The target was the putative homeobox protein PKNOX2-like from Penaeus.

Target sequence, possibly a single domain: MNASLSASDSRRRTHQHPREAIEVLTAWLTEHRDHPYPDDDQKASLVRRTGLSTQQVGHWFTNARRRLLPKLRADLTKE

Starting antibody Fv, numbered sequentially along each chain: VH: QVQLQQSGTELKKPGASVKISCKATGYIFLIYHTEWIKQRPGHGLEWIGEILVLYDQINYNENFKGKATFTANTSSNTVYMQLSSLTSEDSAVYYCARSASINPHTYWGQGTLVTVSA VL: DIVMTQSQKFMSTSVGDRVSVTCKASQNVNNYFAWYQEKPGQSPKTLIYSISTRASGVPDRFTGSASGTDFTLTITNVQSEDLAEYFCQQYDSLPYTFGGGTKLEIK

Here is the predicted structure of the unmutated complex.
Amino acid sequence: MNASLSASDSRRRTHQHPREAIEVLTAWLTEHRDHPYPDDDQKASLVRRTGLSTQQVGHWFTNARRRLLPKLRADLTKE
Amino acid sequence: QVQLQQSGTELKKPGASVKISCKATGYIFLIYHTEWIKQRPGHGLEWIGEILVLYDQINYNENFKGKATFTANTSSNTVYMQLSSLTSEDSAVYYCARSASINPHTYWGQGTLVTVSA
Amino acid sequence: DIVMTQSQKFMSTSVGDRVSVTCKASQNVNNYFAWYQEKPGQSPKTLIYSISTRASGVPDRFTGSASGTDFTLTITNVQSEDLAEYFCQQYDSLPYTFGGGTKLEIK
């Protein structure tokens, strides 16, 4: 987490559960696994829901598409 | 329907190990934490730790580091907890549970009784 | 570690009564607080999460509330099936921790 996140919003950020951001992003990735690229409006919503910066959300998806999505797709297709 | 089915009762001698299974059905278990909880009579509930399989992420309560080890088999939607170097203090009912912070619906397995006696 | 204290180990009540089970956290846990019910011979089940949100299927006679780090589970119109042990839990910070439990007996 970037320590330079807005100091004026630190009170809101400190009340968010540490794993809520991961759960929000993971659920979105799971639901959109056929097209795992949020558009600008979707990214803005994820930013608000996670308390992460736009850059942090973008970086998360770049890494997740490479590292998490293959495992997720493999698990879901075995059903 | 969300269900967590645990393996059966274990009778063990001190010094042995035991491996308890927790099979998940009715949900995508990869994306939820699976937690392990110990219950001894008179000692309440003790959080052992959790595993998030999609991320290969495991968190142990410090009191159980070296005692408990979590693994998973994604082909069978099953998580495991192994308890090593068993003593009488490890005699308990062990539960697995699903949790999430957004909608923390904890679904509990039926429990696995482990009895350690000479 | 966050210590969760249920100072009353046992409570006794009668059908139709109102009873309150209390729990104190050693520090702020925000809204990451839950109550569990364990009936004799059964696994624990989640009653209330996020301080006051009832889990699916939980009757509205179970309510949760908080004042600072003091948390209360209130059961109104107590029924015989409410014979159980009640545990509080924080899930704000690792390791997650439970209270020691309160056994509710029905006269």

All structures and binding effects described here were computed rather than measured and, however plausible, remain predictions.

## Step 1: VH Asp56

The first substitution was tyrosine in place of VH Asp56, a CDR-H2 residue that formed a salt bridge with target Lys71. The binder with this tyrosine was predicted to underperform the starting design by a wide margin. It could not be placed reliably on the target, so its contacts were unknown. Losing the negative charge opposite the lysine was a likely cause. The starting sequence remained the working design.

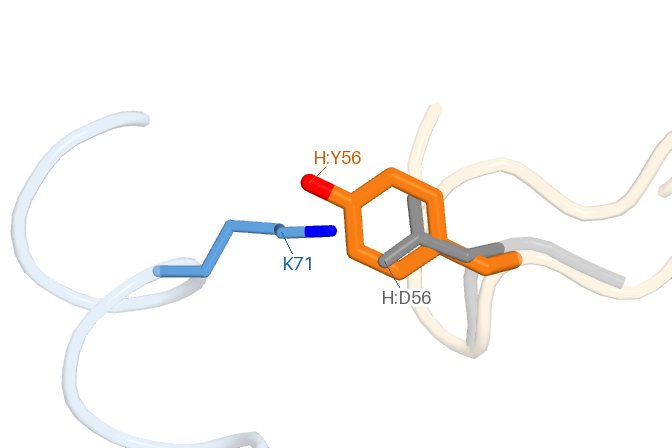
Tyrosine (orange) in place of VH Asp56 (gray) beside target Lys71 (blue), with the variant laid onto the earlier design's pose. Each close-up shows one of several predicted models, with close polar atoms joined by dashes; some don't hold up in repeat predictions, and the text doesn't count them.

## Step 2: VL Tyr96

Aspartate went in place of VL Tyr96, which reached from CDR-L3 to hydrogen-bond with target His17 and rest against target Arg19. When it was introduced, the prediction was much looser binding, and tyrosine stayed. No dependable model of the complex emerged. Although aspartate could complement an arginine's charge, it probably lacked the reach and surface of the ring.

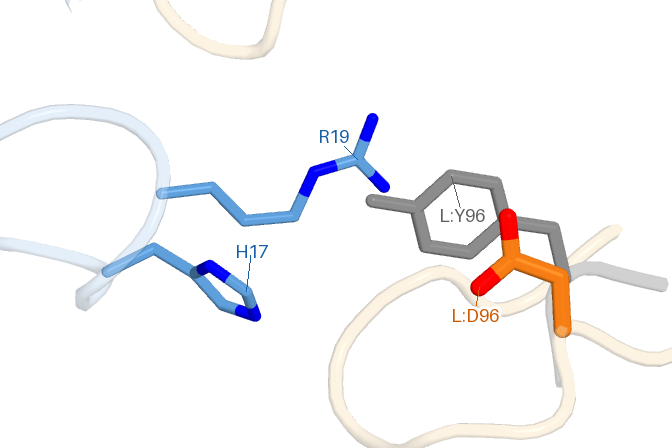
Aspartate in place of VL Tyr96, with target His17 and Arg19.

## Step 3: VL Asp92

Histidine was tried in place of VL Asp92, a CDR-L3 residue that only grazed target His17. The computed verdict for binding was essentially no change. Histidine made the same faint contact, suggesting that neither side chain contributed much, and it was not carried forward.

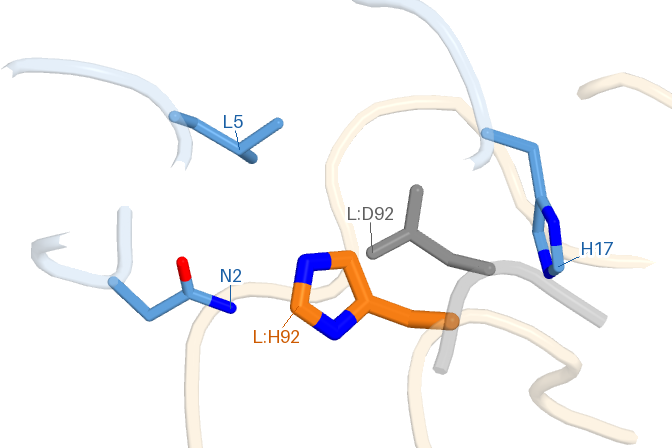
Histidine in place of VL Asp92, with target Asn2, Leu5 and His17.

## Step 4: VH His33

Next came arginine in place of VH His33, which sat in CDR-H1, lying against target Arg19 and hydrogen-bonding to it. The binder with arginine was predicted to outbind the working design, and the substitution was kept.

The arginine also lay against target Arg19, bringing two positive charges close, but it formed a salt bridge with target Glu23. Target Arg19 meanwhile lost its salt bridge to VH Glu35 and its packing with VL Tyr96. The new charge pair apparently outweighed these costs.

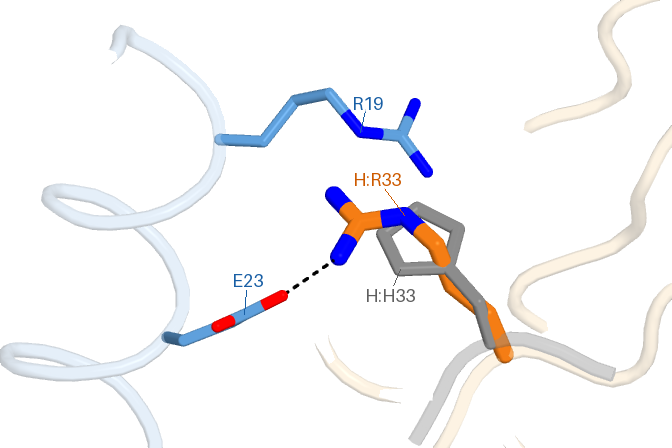
Arginine in place of VH His33, with target Arg19 and Glu23.

## Step 5: VH Ala100

Serine went in place of VH Ala100, a CDR-H3 residue in marginal contact with target Glu23. With serine introduced, modelled binding held about steady. The contact stayed marginal, and the added hydroxyl seemed to find no useful partner. Alanine was retained.

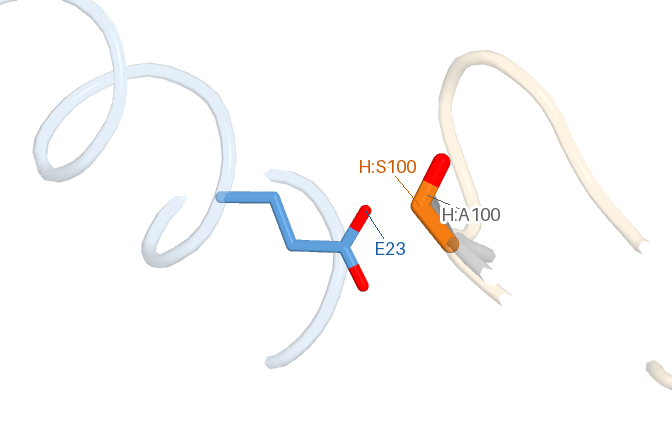
Serine in place of VH Ala100 near target Glu23, with the old binder laid onto the new pose.

## Step 6: VL Asp92

Asparagine was put in place of VL Asp92, which by now made a backbone hydrogen bond with target His17. The predicted verdict was no appreciable change in binding. Asparagine held no consistent contact with the target, so, as with histidine, the position appeared to matter little. The working design kept aspartate.

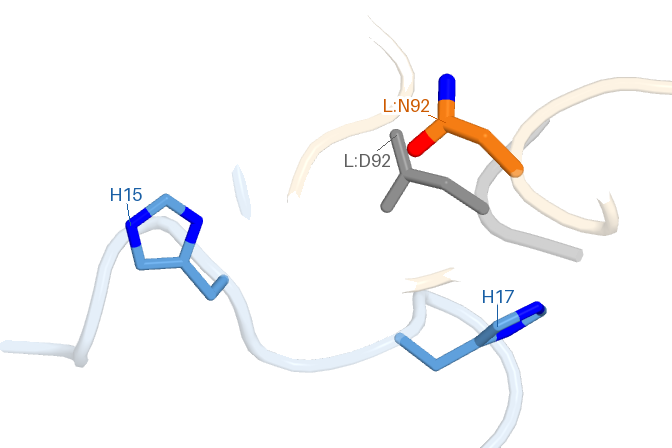
Asparagine in place of VL Asp92, with target His15 and His17.

## Step 7: VL Asn30

This step put glycine in place of VL Asn30, a CDR-L1 residue that brushed target Thr14. The binder with glycine roughly matched the working design in predicted binding and was not adopted. Glycine had no lasting contact with the target, but there had probably been little to lose.

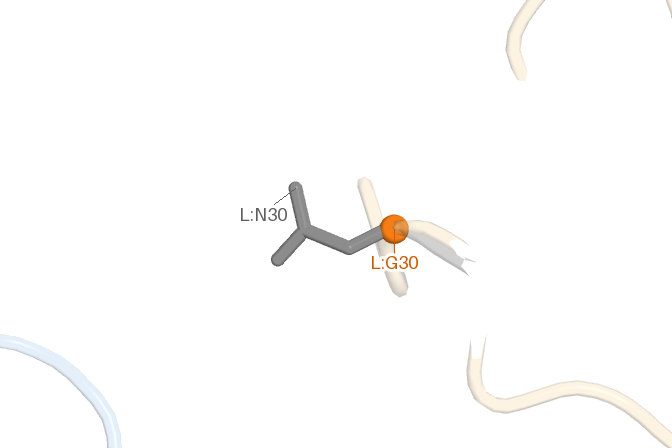
Glycine in place of VL Asn30, with the old binder laid onto the new pose and no target residue near enough to draw.

## Step 8: VH Tyr55

Tryptophan went in place of VH Tyr55, which packed from CDR-H2 against target Ile22 and Leu68 and hydrogen-bonded to target Thr26. Once it was introduced, computed binding was far looser, so tyrosine stayed.

Tryptophan preserved those contacts and also reached target Trp60, while VH Asn77 gained a hydrogen bond to target Lys78. The contacts therefore did not explain the loss. The larger ring may have fitted poorly in a space that suited tyrosine.

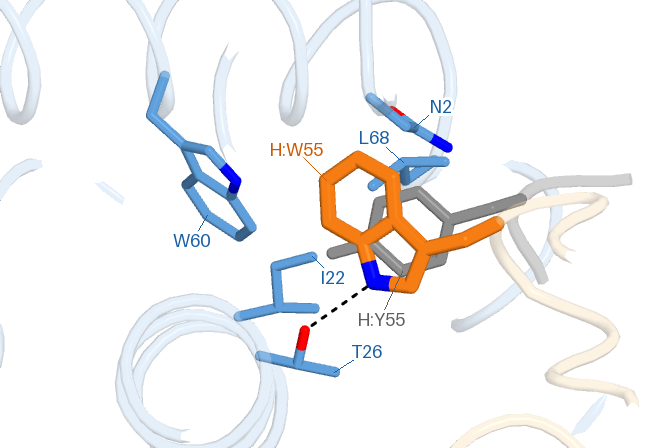
Tryptophan in place of VH Tyr55, with target residues including Ile22, Thr26, Trp60 and Leu68.

## Step 9: VH Leu30

Phenylalanine was tried in place of VH Leu30, a CDR-H1 residue resting on target Lys71 and Asp75. The modelled verdict for binding was impairment, and leucine was retained. The ring met target Leu72, Asp75 and Leu76, while VH Leu54 lost its packing against target Leu68. The extra bulk may have disturbed how the neighbouring loop sat on this helix.

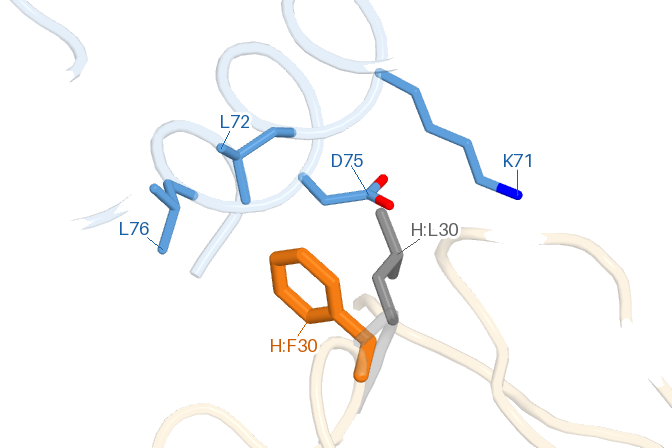
Phenylalanine in place of VH Leu30, with target Lys71, Leu72, Asp75 and Leu76.

## Step 10: VH Ile28

Threonine went in place of VH Ile28, which leaned from CDR-H1 onto target Leu76. The binder with threonine was predicted to underperform the working design and was set aside. Threonine still touched target Leu76, and VH Leu30 gained contact with target Leu72. A smaller, more polar side chain was probably a poorer partner for leucine, even with the contact preserved.

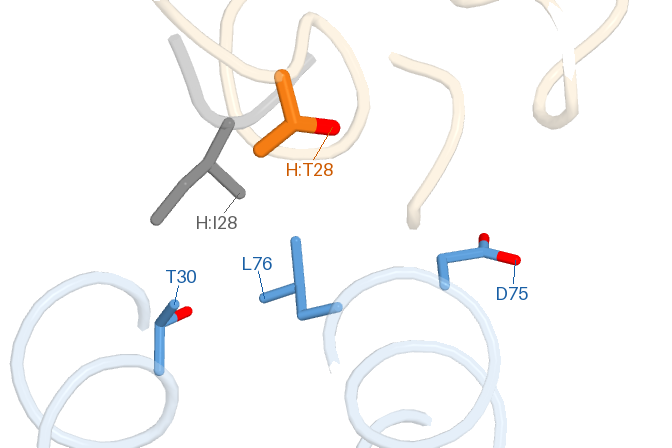
Threonine in place of VH Ile28, with target Thr30, Asp75 and Leu76.

## Step 11: VH Ile102

Proline was put in place of VH Ile102, a CDR-H3 residue lying against target Glu20. With proline introduced, expected binding stayed about level. Proline scarcely reached the glutamate, suggesting that this packing was worth little or that a stiffer loop offset its loss. Isoleucine stayed.

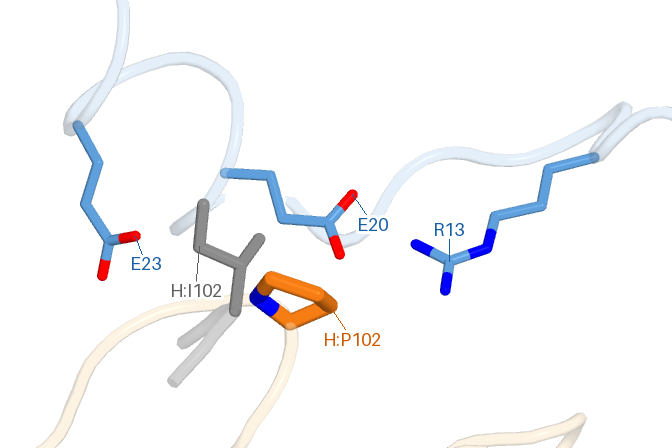
Proline in place of VH Ile102, with target Arg13, Glu20 and Glu23.

## Step 12: VL Asn30

Phenylalanine went in place of VL Asn30, the residue skimming target Thr14. The computed verdict for binding was little or no change. The ring settled against target Arg12 and His15, and VH Leu30 picked up target Leu72. These extra contacts brought no evident benefit, so the position seemed as indifferent to a large side chain as to glycine. Asparagine was retained.

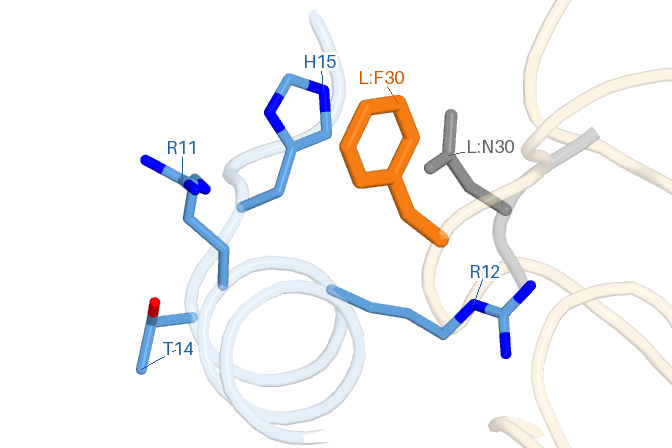
Phenylalanine in place of VL Asn30, with target Arg11, Arg12, Thr14 and His15.

## Step 13: VH Arg33

Glycine was tried in place of VH Arg33, which lay against the like-charged target Arg19 and formed a salt bridge with target Glu23. The binder with glycine fell short of the working design in predicted binding, so arginine stayed.

Glycine hardly met target Arg19, although VH Leu52 now packed against that residue. Relieving the charge repulsion apparently did not repay the lost packing and salt bridge. Histidine had also lacked that bridge, which pointed to it as arginine's advantage.

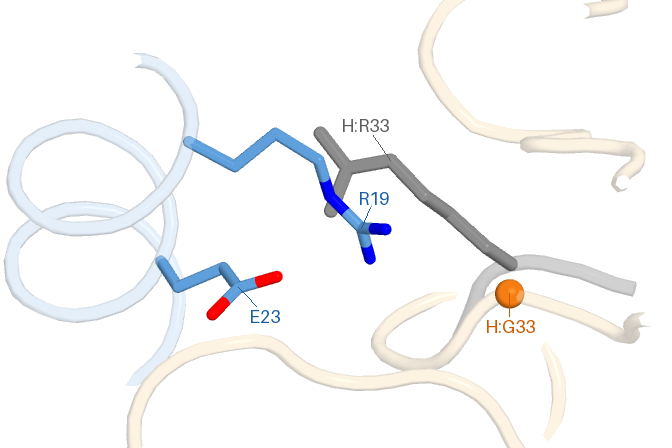
Glycine in place of VH Arg33, with target Arg19 and Glu23.

## Step 14: VH Ser101

Leucine went in place of VH Ser101, a CDR-H3 residue that hydrogen-bonded to target Glu23 through both backbone and side chain. When it was introduced, the prediction was tighter binding, and leucine joined the working design.

It gave up the hydroxyl's bond but kept the backbone one, and spread across target His17, Arg19, Glu20 and Glu23. Neighbouring VH Ile102 gained a backbone hydrogen bond to target Glu23 and packing against target Glu23 and Val24. Charged side chains have nonpolar stems, and leucine probably helped by covering these and seating the loop more closely.

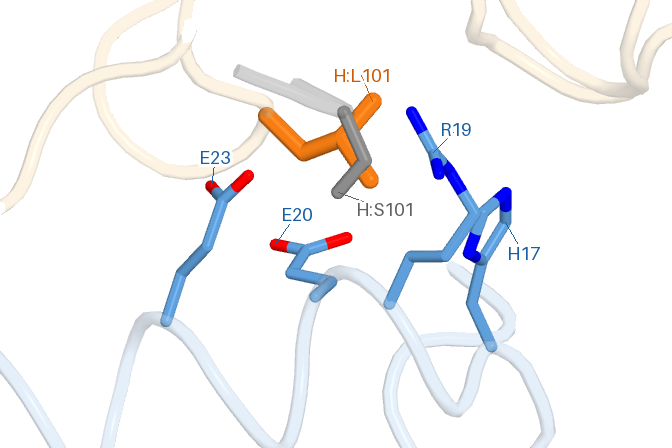
Leucine in place of VH Ser101, with target His17, Arg19, Glu20 and Glu23.

## Step 15: VL Tyr96

Phenylalanine was put in place of VL Tyr96, which at this stage hydrogen-bonded to target Arg19. The predicted verdict for binding was impairment, and tyrosine was kept. Without the hydroxyl, the ring made only glancing contact with the arginine. Together with the aspartate result, this suggested a need for a hydrogen-bonding group held at tyrosine's reach.

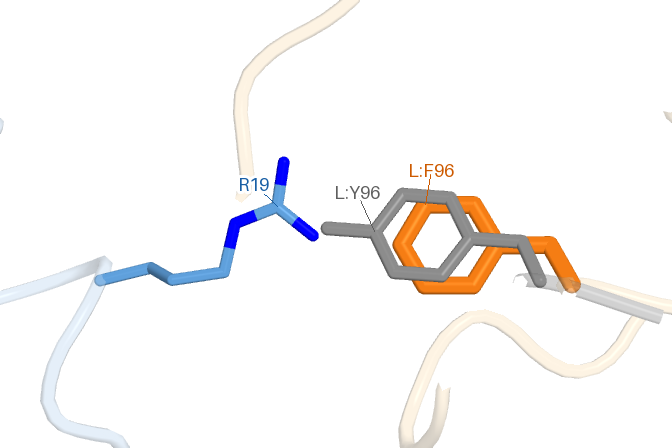
Phenylalanine in place of VL Tyr96, with target Arg19.

## The resulting design

The best design carried arginine in place of VH His33 and leucine in place of VH Ser101. It was predicted to bind far better than the starting Fv, and its interface was modelled with confidence.

Final sequence: VH: QVQLQQSGTELKKPGASVKISCKATGYIFLIYRTEWIKQRPGHGLEWIGEILVLYDQINYNENFKGKATFTANTSSNTVYMQLSSLTSEDSAVYYCARSALINPHTYWGQGTLVTVSA VL: DIVMTQSQKFMSTSVGDRVSVTCKASQNVNNYFAWYQEKPGQSPKTLIYSISTRASGVPDRFTGSASGTDFTLTITNVQSEDLAEYFCQQYDSLPYTFGGGTKLEIK

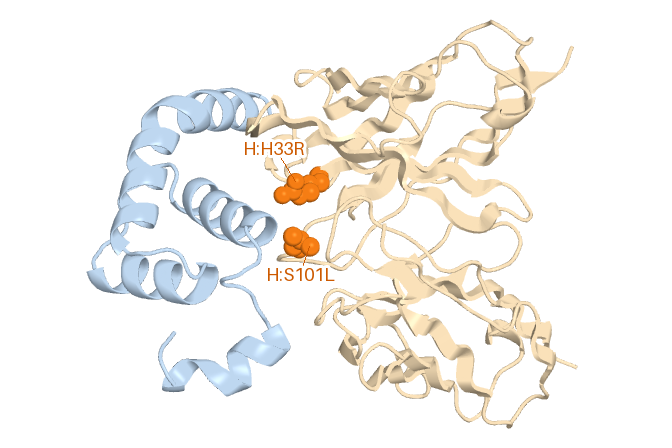
The whole final complex, with the target pale blue, the binder pale orange and the side chains that differ from the start as orange spheres.

Around target Arg19 and Glu23, the predictions favored charge pairing combined with nonpolar cover. VH Arg33 supplied a long, positive partner for target Glu23, while VH Glu50 and the hydroxyl of VL Tyr96 engaged target Arg19. Aliphatic VH Leu101 covered the same patch beside VH Ile102, and VL Tyr32 touched target His17 and hydrogen-bonded to target Glu20.

Along the target's helical stretch from Leu68 to Leu76, they favored medium-sized hydrophobic side chains, as in VH Ile28, Leu30 and the untested Leu54, with acidic VH Asp56 facing target Lys71. VH Tyr55 linked that surface to target Ile22 and Thr26.

The substitutions tried at VL Asn30, VL Asp92, VH Ala100 and VH Ile102 made little predicted difference. The changes to avoid, by these predictions, were extra aromatic bulk at VH Leu30 or Tyr55, a smaller polar residue at VH Ile28, loss of the salt bridges from VH Arg33 or Asp56, and removal of the hydroxyl or ring of VL Tyr96.